# How an antibody Fv sits on a RelE/StbE-family toxin, mutation by mutation

The target is a RelE/StbE-family addiction module toxin from Methylopila, and the sequence used may be one domain of it. Proteins of this family are the toxin halves of bacterial toxin-antitoxin systems. The binder is an antibody Fv, a heavy-chain and a light-chain variable domain, numbered sequentially along each chain.

Target sequence: MIVRYTARARDHLRAIGDHIGQDDPIAAGRVLDRIGQAVSRLEAFPLSGRRGRRRGSYELLVPRLPYIVVYRMREDYVDILGVFHAARHPSTRTKP

Starting design: VH: EVQLVQSGAEVKKPGSSVKVSCKASGYIFRFFLMHWVRQAPGQGLEWIGYIGPNSGKTKYAQKFQGRVTLTSDKSTSTAYMELSSLRSEDTAVYYCAREGDDNGGMGVWGQGTTVTVSS VL: DIQMTQSPSSLSASVGDRVTITCRASEHIDNELSWYQQKPGKVPKLLIYNANNLHEGVPSRFSGSGSGTDFTLTISSLQPEDVATYYCQHSYTSPWTFGQGTRLEIK

Folding the sequences together gives this model.
């Protein structure tokens, strides 16, 4: 499968990068790279996220970062629907 | 402003290879698929393949499988298409094109690179 | 591979006419169809994506409809600047095949 980003997801990622980059442009780049790495793994392991709140959606917690990637699976594609901060996302998951 | 700027025209001999570059600017390169399309003189549009610049994953039309290689360099925001074992029927204008919003079609096109294969 | 067949191959119409171009997919493609305009000597330009969404900057006289296998591009009132070749293309699965094109001319 191949990852695609919706316009909404791209806007979310731009906002994340801009917010962090106001104070630390290098940190902004690292955060976007880590999100990108987590997202790219969905190409091989599209079921590694949990079922999302909407029917047919899934949620992936980005390792070691407070971000949740919301996505859906299509025949050839993993469509990234949004990227949300875990504290502000209604489907916040708790760790054991 | 979103732009795709391609490398210049090429004249090649049969059996050789060509590598066309496509420099992207004005957007976050890794968030958009990059497509390659060609158009022979007086002919329609022909899809070659795409690359996901974040992962480097590619898909090719069967006609080009084994002869085409798509690559990209995130640090320079540049995509590349290499076509080997050139024949006279590979004479065409080659375009890079970025996917559009909401994954719809190809919204931004490079200016095209004319590749002429002559004996 | 999914084949895309356009009709007609060419047509002539008068300024102000309603123009309809059709595209048929050999297999079901949901709504994953795009329309492009290519004027002579120019690069292709996206008009419609996902069957019926107007791309930014495209005049509202252009519209798209259809789903599944049968799709239509409509120009509600033909203008002189609409002289071009029009292509459909699906994005449902690889390869992203184009239709053969429809050449539109003014009478």
């Amino acid at each position: 499968m191949i990852v695609r980003y919706t316009a909404r997801a791209r806007d979310h990622l731009r906002a994340i990068g801009d917010h962090i980059g106001q104070d630390d442009p290098i940190a902004a780049g690292r955060v976007l790279d880590r999100i990108g790495q987590a997202v790219s793994r969905l190409e091989a392991f599209p079921l590694s996220g949990r079922r999302g709140r909407r029917r047919g959606s899934y949620e992936l917690l980005v390792p070691r970062l407070p971000y949740i990637v919301v996505y859906r699976m299509r025949e050839d594609y993993v469509d990234i629907l949004g990227v949300f901060h875990a504290a502000r996302h209604p489907s916040t998951r708790t760790k054991p | 402003e979103v732009q795709l700027v391609q490398s210049g025209a090429e004249v090649k001999k049969p059996g050789s290879s060509v590598k066309v570059s496509c420099k992207a600017s004005g957007y976050i390169f890794r968030f958009f698929l990059m497509h390659w399309v060609r158009q022979a003189p007086g002919q329609g549009l022909e899809w070659i393949g795409y690359i996901g610049p974040n992962s480097g994953k590619t898909k090719y039309a069967q006609k080009f499988q084994g002869r085409v290689t798509l690559t990209s360099d995130k640090s320079t925001s540049t995509a590349y298409m290499e076509l080997s074992s050139l024949r006279s029927e590979d004479t065409a204008v080659y375009y890079c094109a970025r996917e559009g919003d909401d994954n719809g079609g190809m919204g931004v096109w490079g200016q095209g690179t004319t590749v002429t294969v002559s004996s | 591979d999914i084949q895309m067949t356009q009709s007609p191959s060419s047509l002539s119409a008068s300024v102000g006419d309603r123009v309809t171009i059709t595209c048929r997919a050999s297999e079901h493609i949901d709504n994953e169809l795009s329309w492009y305009q290519q004027k002579p000597g120019k690069v292709p330009k996206l008009l419609i994506y996902n069957a019926n969404n107007l791309h930014e900057g495209v005049p509202s006289r252009f519209s798209g409809s259809g789903s599944g296998t049968d799709f239509t591009l409509t120009i509600s009132s033909l203008q002189p600047e609409d002289v071009a070749t029009y292509y459909c293309q699906h994005s449902y699965t690889s390869p992203w095949t184009f239709g053969q094109g429809t050449r539109l001319e003014i009478k």

In the starting model, the heavy chain did most of the work. Heavy-chain F31 lay against the toxin's Y5 and L13, and its backbone hydrogen-bonded to R10. Close by, heavy-chain R30 formed a salt bridge with D33, F32 rested on R10, and E99 paired with R10. Heavy-chain N54, S55 and K57 lined up along G36 and E43. On the other side, light-chain E32 bridged the toxin's R4 and R74, while S91, T93, S94 and W96 met the strand and loop at D76 and Y77.

The structures and the binding changes alike came from a structure prediction model; nothing here was measured in the lab. Each design below was compared with the working design, meaning the best one so far.

## 1. Heavy-chain R30->K

This mutation swapped one positive side chain for another. In the working design, R30 formed a salt bridge with the toxin's D33.

The design carrying R30->K was predicted to match the working design in binding the toxin, so R30 stayed. K30 made only slight contact with Y5 and D33, and light-chain E32 lost its bridge to R4. Keeping the positive charge near D33 may have been enough to hold the prediction level, though the lost contacts alone would have suggested a penalty.

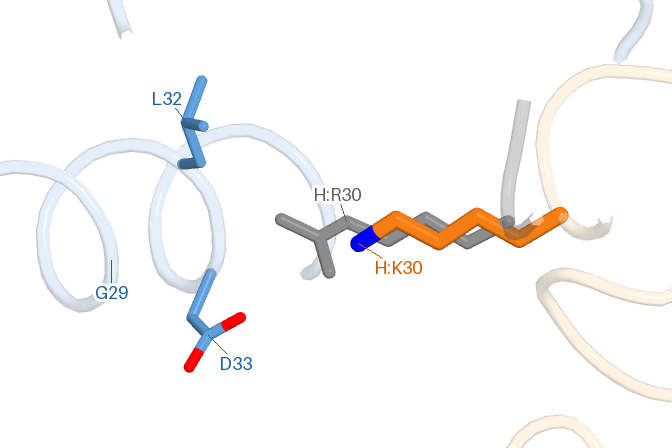
Heavy-chain R30->K near the toxin's G29, L32 and D33, with the old side chain in gray, the new one in orange and the target's residues in blue. Throughout, dashed lines are the polar contacts of just the one model drawn; a bond that most other predictions lack is treated as absent in the text.

## 2. Heavy-chain K57->V + N103->T

K57 lay along the toxin's E43. N103 touched R4, and its side chain hydrogen-bonded to the backbone of Y5.

The K57->V + N103->T design was expected to bind the toxin about as well as the working design, and neither mutation was carried forward. V57 turned to I2, a natural partner for a nonpolar side chain. T103 stayed in contact with R4 and T6 and hydrogen-bonded to R4 through its backbone, while light-chain D30 gained a salt bridge with R74. These gains probably offset what was lost, but the pair can't be split into separate effects.

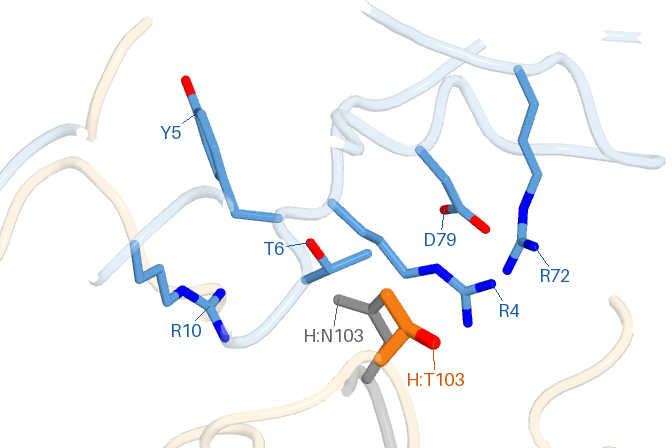
Heavy-chain N103->T, with the toxin's R4, Y5, T6, R10, R72 and D79 drawn.

## 3. Heavy-chain F32->D

F32 rested its aromatic ring on the toxin's R10. This mutation put a negative charge there instead.

Taken alone, F32->D may well have weakened binding relative to the working design, according to the prediction, and F32 was kept. D32 did form a salt bridge with R10, but heavy-chain E99 lost its own bridge to that arginine. The F31 backbone bond to R10 and the N103 bond to Y5 went too. The likely reason is that the new charge pairing replaced an existing one rather than adding to it.

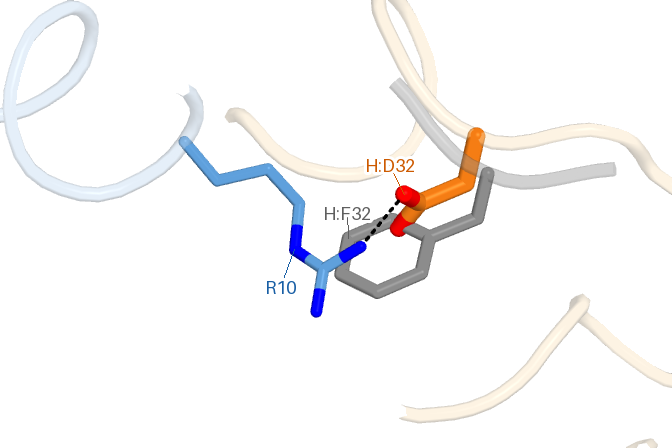
Heavy-chain F32->D beside the toxin's R10.

## 4. Heavy-chain F31->E + light-chain T93->S

Heavy-chain F31 sat against Y5 and L13, with its backbone bonded to R10. Light-chain T93 hydrogen-bonded to D76.

Carrying F31->E + T93->S, the binder was probably a much weaker one than the working design, and both mutations were dropped. The model placed the antibody differently on the toxin: the E31 backbone bonded to R4, and S93 made only a faint contact with R55. A charged side chain is a poor substitute for an aromatic one against L13, which may have contributed, but this pair alone can't say which mutation mattered.

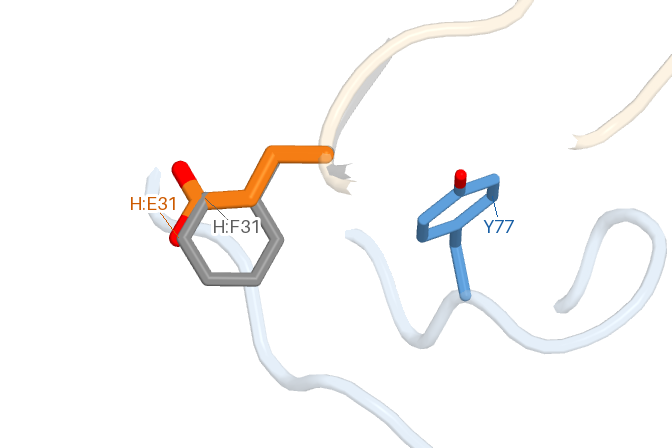
Heavy-chain F31->E near the toxin's Y77, with the old binder laid onto the new pose.

## 5. Heavy-chain F31->S

The same phenylalanine was changed again, this time by itself and to a small polar residue. The contacts at stake were those with Y5, L13 and R10.

When it came to F31->S, predicted binding got much worse, and F31 remained in the working design. The model could not settle on a reliable placement, so there were no new contacts to interpret. The simplest inference is that serine is too small and too polar to replace the phenylalanine's nonpolar surface.

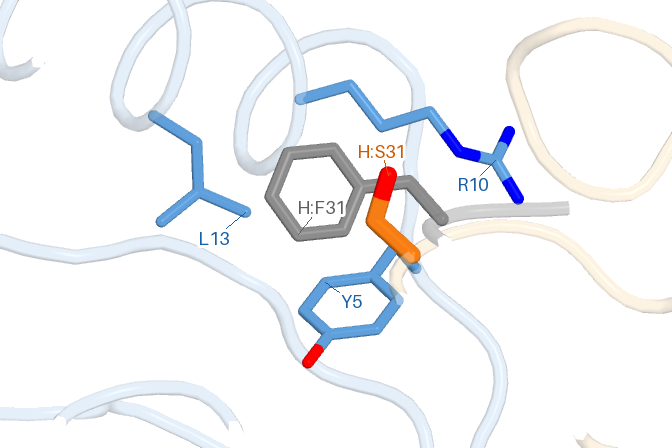
Heavy-chain F31->S, with the toxin's Y5, R10 and L13 drawn.

## 6. Heavy-chain F32->Y + N54->M

F32 was still resting on R10. The side chain of N54 hydrogen-bonded to the backbone of G36 and also lay against that glycine.

The design carrying F32->Y + N54->M was predicted to outperform the working design in binding the toxin, so both mutations were carried forward. Y32 kept its aromatic contact with R10. M54 gave up the hydrogen bond but still covered G36. Methionine's larger nonpolar surface may have helped there, but the two changes were never tested apart, so neither gets the credit.

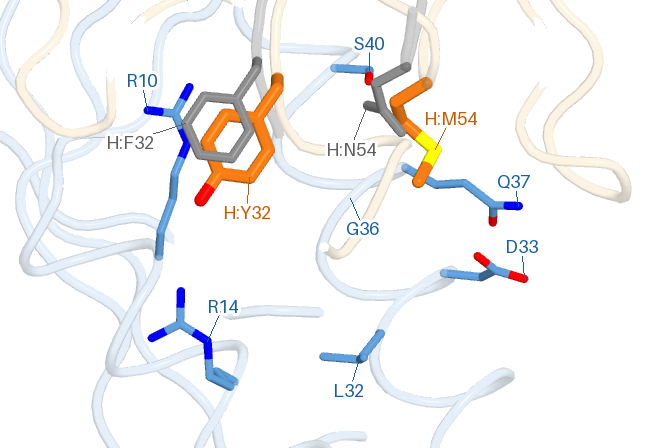
Heavy-chain N54->M and F32->Y, with the toxin's R10, R14, L32, D33, G36, Q37 and S40 drawn.

## 7. Light-chain W96->Y

With Y32 and M54 in place, attention moved to the light chain. W96 hydrogen-bonded to the toxin's Y77 through its side chain.

The W96->Y design was expected to bind the toxin less tightly than the working design, and W96 stayed. Y96 kept a hydrogen bond to Y77 and also lay against it, while light-chain Y92 lost its contact with E75. Tyrosine has a smaller aromatic surface than tryptophan, which may explain the drop, although the direct contacts at Y77 looked no poorer.

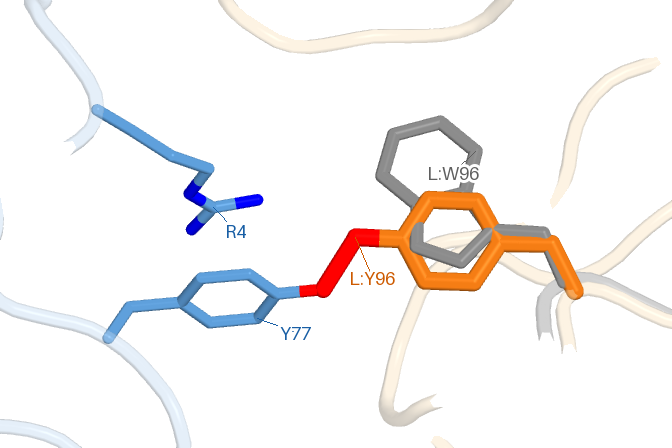
Light-chain W96->Y near the toxin's R4 and Y77.

## 8. Heavy-chain G52->N

G52 has no side chain beyond hydrogen, and it only grazed I2. Asparagine brought a polar group to that spot.

Taken alone, G52->N may well have tightened binding relative to the working design, according to the prediction, and N52 was carried forward. It hydrogen-bonded to E43. Some contacts were lost elsewhere: L33 with I2, the G100 backbone with R10, and N103 with the Y5 backbone. The new polar partner for E43 is the likeliest source of the gain, since the other listed changes were losses.

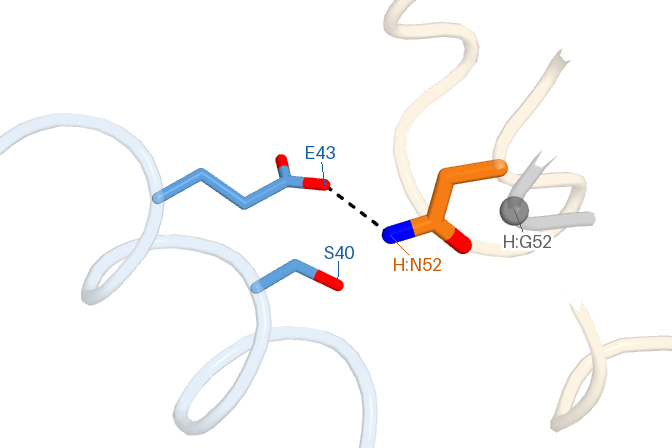
Heavy-chain G52->N near the toxin's S40 and E43.

## 9. Heavy-chain K57->V + light-chain T93->Y

The working design now had Y32, N52 and M54. Heavy-chain K57 lay along E43, and light-chain T93 hydrogen-bonded to D76.

Carrying K57->V + T93->Y, the binder was probably weaker than the working design, and both mutations were dropped. V57 still touched E43, but without lysine's positive charge. Y93 had only a marginal contact with D76 and no hydrogen bond. Either loss could have contributed, and the pair doesn't separate them.

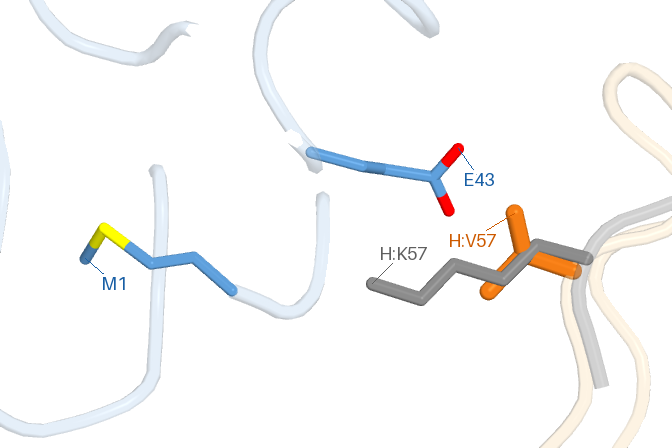
Heavy-chain K57->V near the toxin's M1 and E43.

## 10. Light-chain W96->Y, with N52 in place

This mutation had been tried before N52 was added. In the updated working design, W96 lay against Y77.

When it came to W96->Y in this setting, predicted binding again got worse, and W96 was kept. Y96 hydrogen-bonded to Y77, and heavy-chain L33 regained contact with I2, but K57 lost its contact with E43. As before, the smaller aromatic surface is a plausible reason. Gaining a hydrogen bond was evidently not enough to make up for the change.

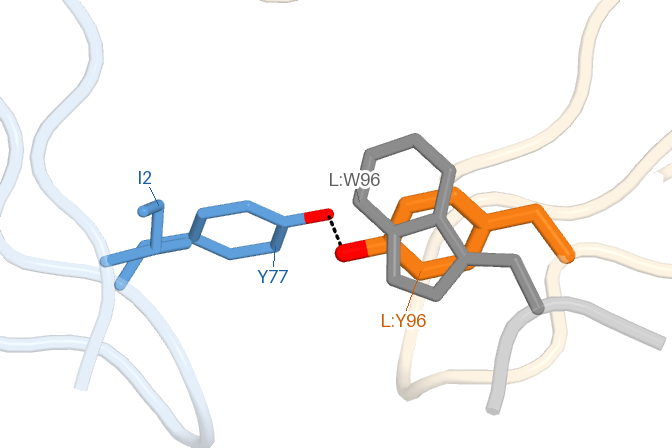
Light-chain W96->Y, with the toxin's I2 and Y77 drawn.

## 11. Heavy-chain D101->G

D101 hydrogen-bonded to R10 through its backbone. The mutation removed its negatively charged side chain.

The design carrying D101->G was predicted to underperform the working design in binding the toxin, so D101 stayed. G101 just brushed A7, and the bond to R10 was gone, although the N103 side chain picked up a hydrogen bond to R4. Glycine makes a loop more flexible, which may have made the R10 contact harder to hold.

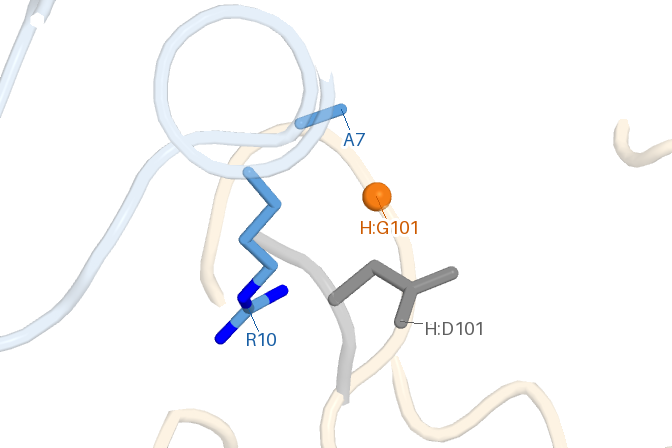
Heavy-chain D101->G near the toxin's A7 and R10.

## 12. Heavy-chain I28->M + K57->V

I28 had no steady contact with the toxin. K57 still lay along E43.

The I28->M + K57->V design was expected to bind the toxin about as well as the working design, and neither mutation was adopted. M28 reached L13 and R14, while V57 stayed against E43. The added nonpolar contact at L13 may have offset the loss of lysine's charge, but the combined result can't confirm that.

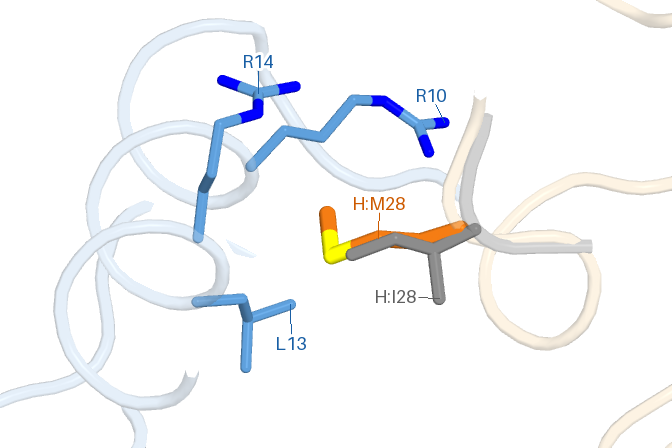
Heavy-chain I28->M, with the toxin's R10, L13 and R14 drawn.

## 13. Light-chain T93->Y

This was the light-chain half of an earlier pair, now tested by itself. T93 hydrogen-bonded to D76.

Taken alone, T93->Y may well have bound the toxin as tightly as the working design, according to the prediction, and T93 was kept. Y93 lay against D76 instead of hydrogen-bonding to it, so broader contact may have compensated for the lost bond. The earlier pair's drop therefore can't be pinned on T93->Y by itself.

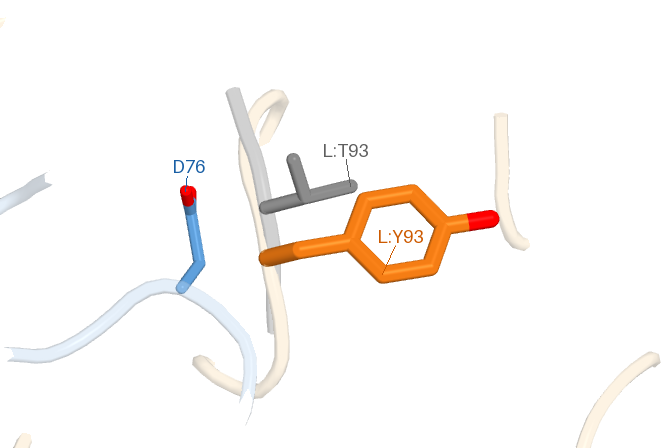
Light-chain T93->Y beside the toxin's D76.

## 14. Heavy-chain D101->E

Here D101 kept its negative charge but gained length. The starting contact was again its backbone bond to R10.

Carrying D101->E, the binder was probably no different from the working design, and D101 was retained. E101 kept the backbone bond to R10, added one to A7 and formed a salt bridge with R14. Y32 also bonded to R14, and L33 and N52 touched I2. Against that, light-chain Y92 and W96 lost their contacts with E75 and Y77, which may have cancelled the gains.

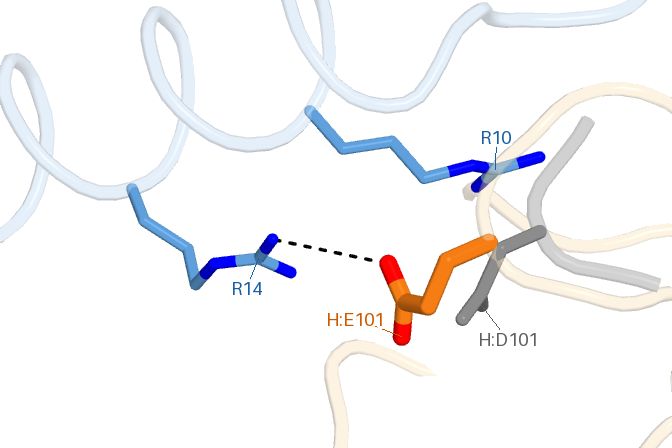
Heavy-chain D101->E near the toxin's R10 and R14.

## 15. Heavy-chain N52->K

N52 hydrogen-bonded to E43. Lysine offered a full positive charge to the same glutamate.

When it came to N52->K, predicted binding got worse, and N52 stayed. K52 did form a salt bridge with E43, as did K57, and N103 regained its bond to the Y5 backbone. But S55 lost its hydrogen bond to E43, and Y50 lost its contact with I2. Two lysines crowding one glutamate would repel each other, a plausible reason for the drop.

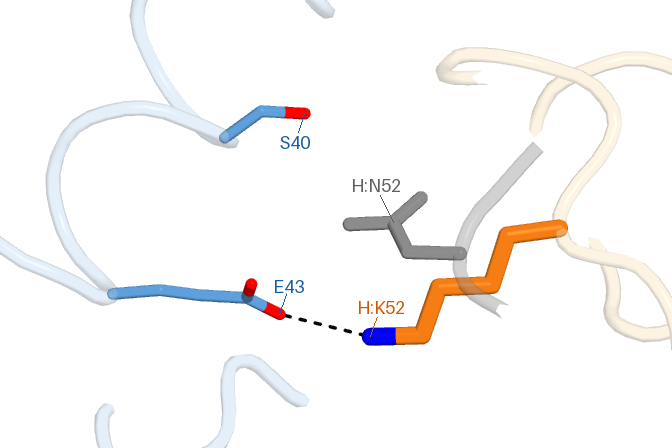
Heavy-chain N52->K near the toxin's S40 and E43.

## The final design and what this target wants

The best design overall was the starting binder with heavy-chain F32->Y, N54->M and G52->N. Its predicted binding was far better than the start's, and its modelled interface was confident.

Final design: VH: EVQLVQSGAEVKKPGSSVKVSCKASGYIFRFYLMHWVRQAPGQGLEWIGYINPMSGKTKYAQKFQGRVTLTSDKSTSTAYMELSSLRSEDTAVYYCAREGDDNGGMGVWGQGTTVTVSS VL: DIQMTQSPSSLSASVGDRVTITCRASEHIDNELSWYQQKPGKVPKLLIYNANNLHEGVPSRFSGSGSGTDFTLTISSLQPEDVATYYCQHSYTSPWTFGQGTRLEIK

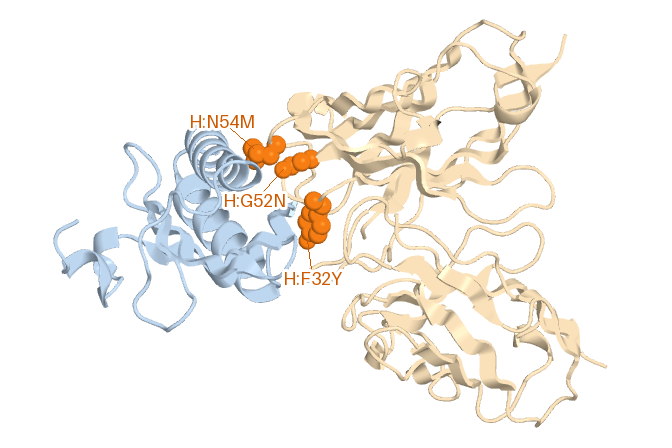
The whole final complex, with the target in pale blue, the binder in pale orange and the side chains that differ from the start as orange spheres.

The predictions most clearly favor a large aromatic side chain at heavy-chain 31, set against the toxin's Y5 and L13. Serine there was strongly disfavored by itself, and glutamate fared just as badly, though in a pair. At heavy-chain 32, keep an aromatic residue over R10 and avoid aspartate; tyrosine came through well, but only alongside M54. Methionine at 54 is promising against G36 on the same shared evidence.

Around E43, the predictions favor a neutral, hydrogen-bonding asparagine at heavy-chain 52 over either glycine or lysine. K57 is less clear: valine held level in two pairs and lost ground in a third, and was never tried alone.

At heavy-chain 101, keep a negative side chain near R10 and R14, since aspartate and glutamate came out level and glycine did worse. On the light chain, keep tryptophan at 96 against Y77; tyrosine was disfavored both times. Position 93 is more forgiving, as tyrosine by itself changed little. Heavy-chain 30 accepted either arginine or lysine near D33. Light-chain E32, which bridges R4 and R74 in the final model, was never mutated, so keeping it is sensible but untested.

The broader lesson is that a new salt bridge or hydrogen bond isn't automatically a gain. F32->D and N52->K each added a charge pairing and still lost ground in the predictions, so check what a new contact displaces.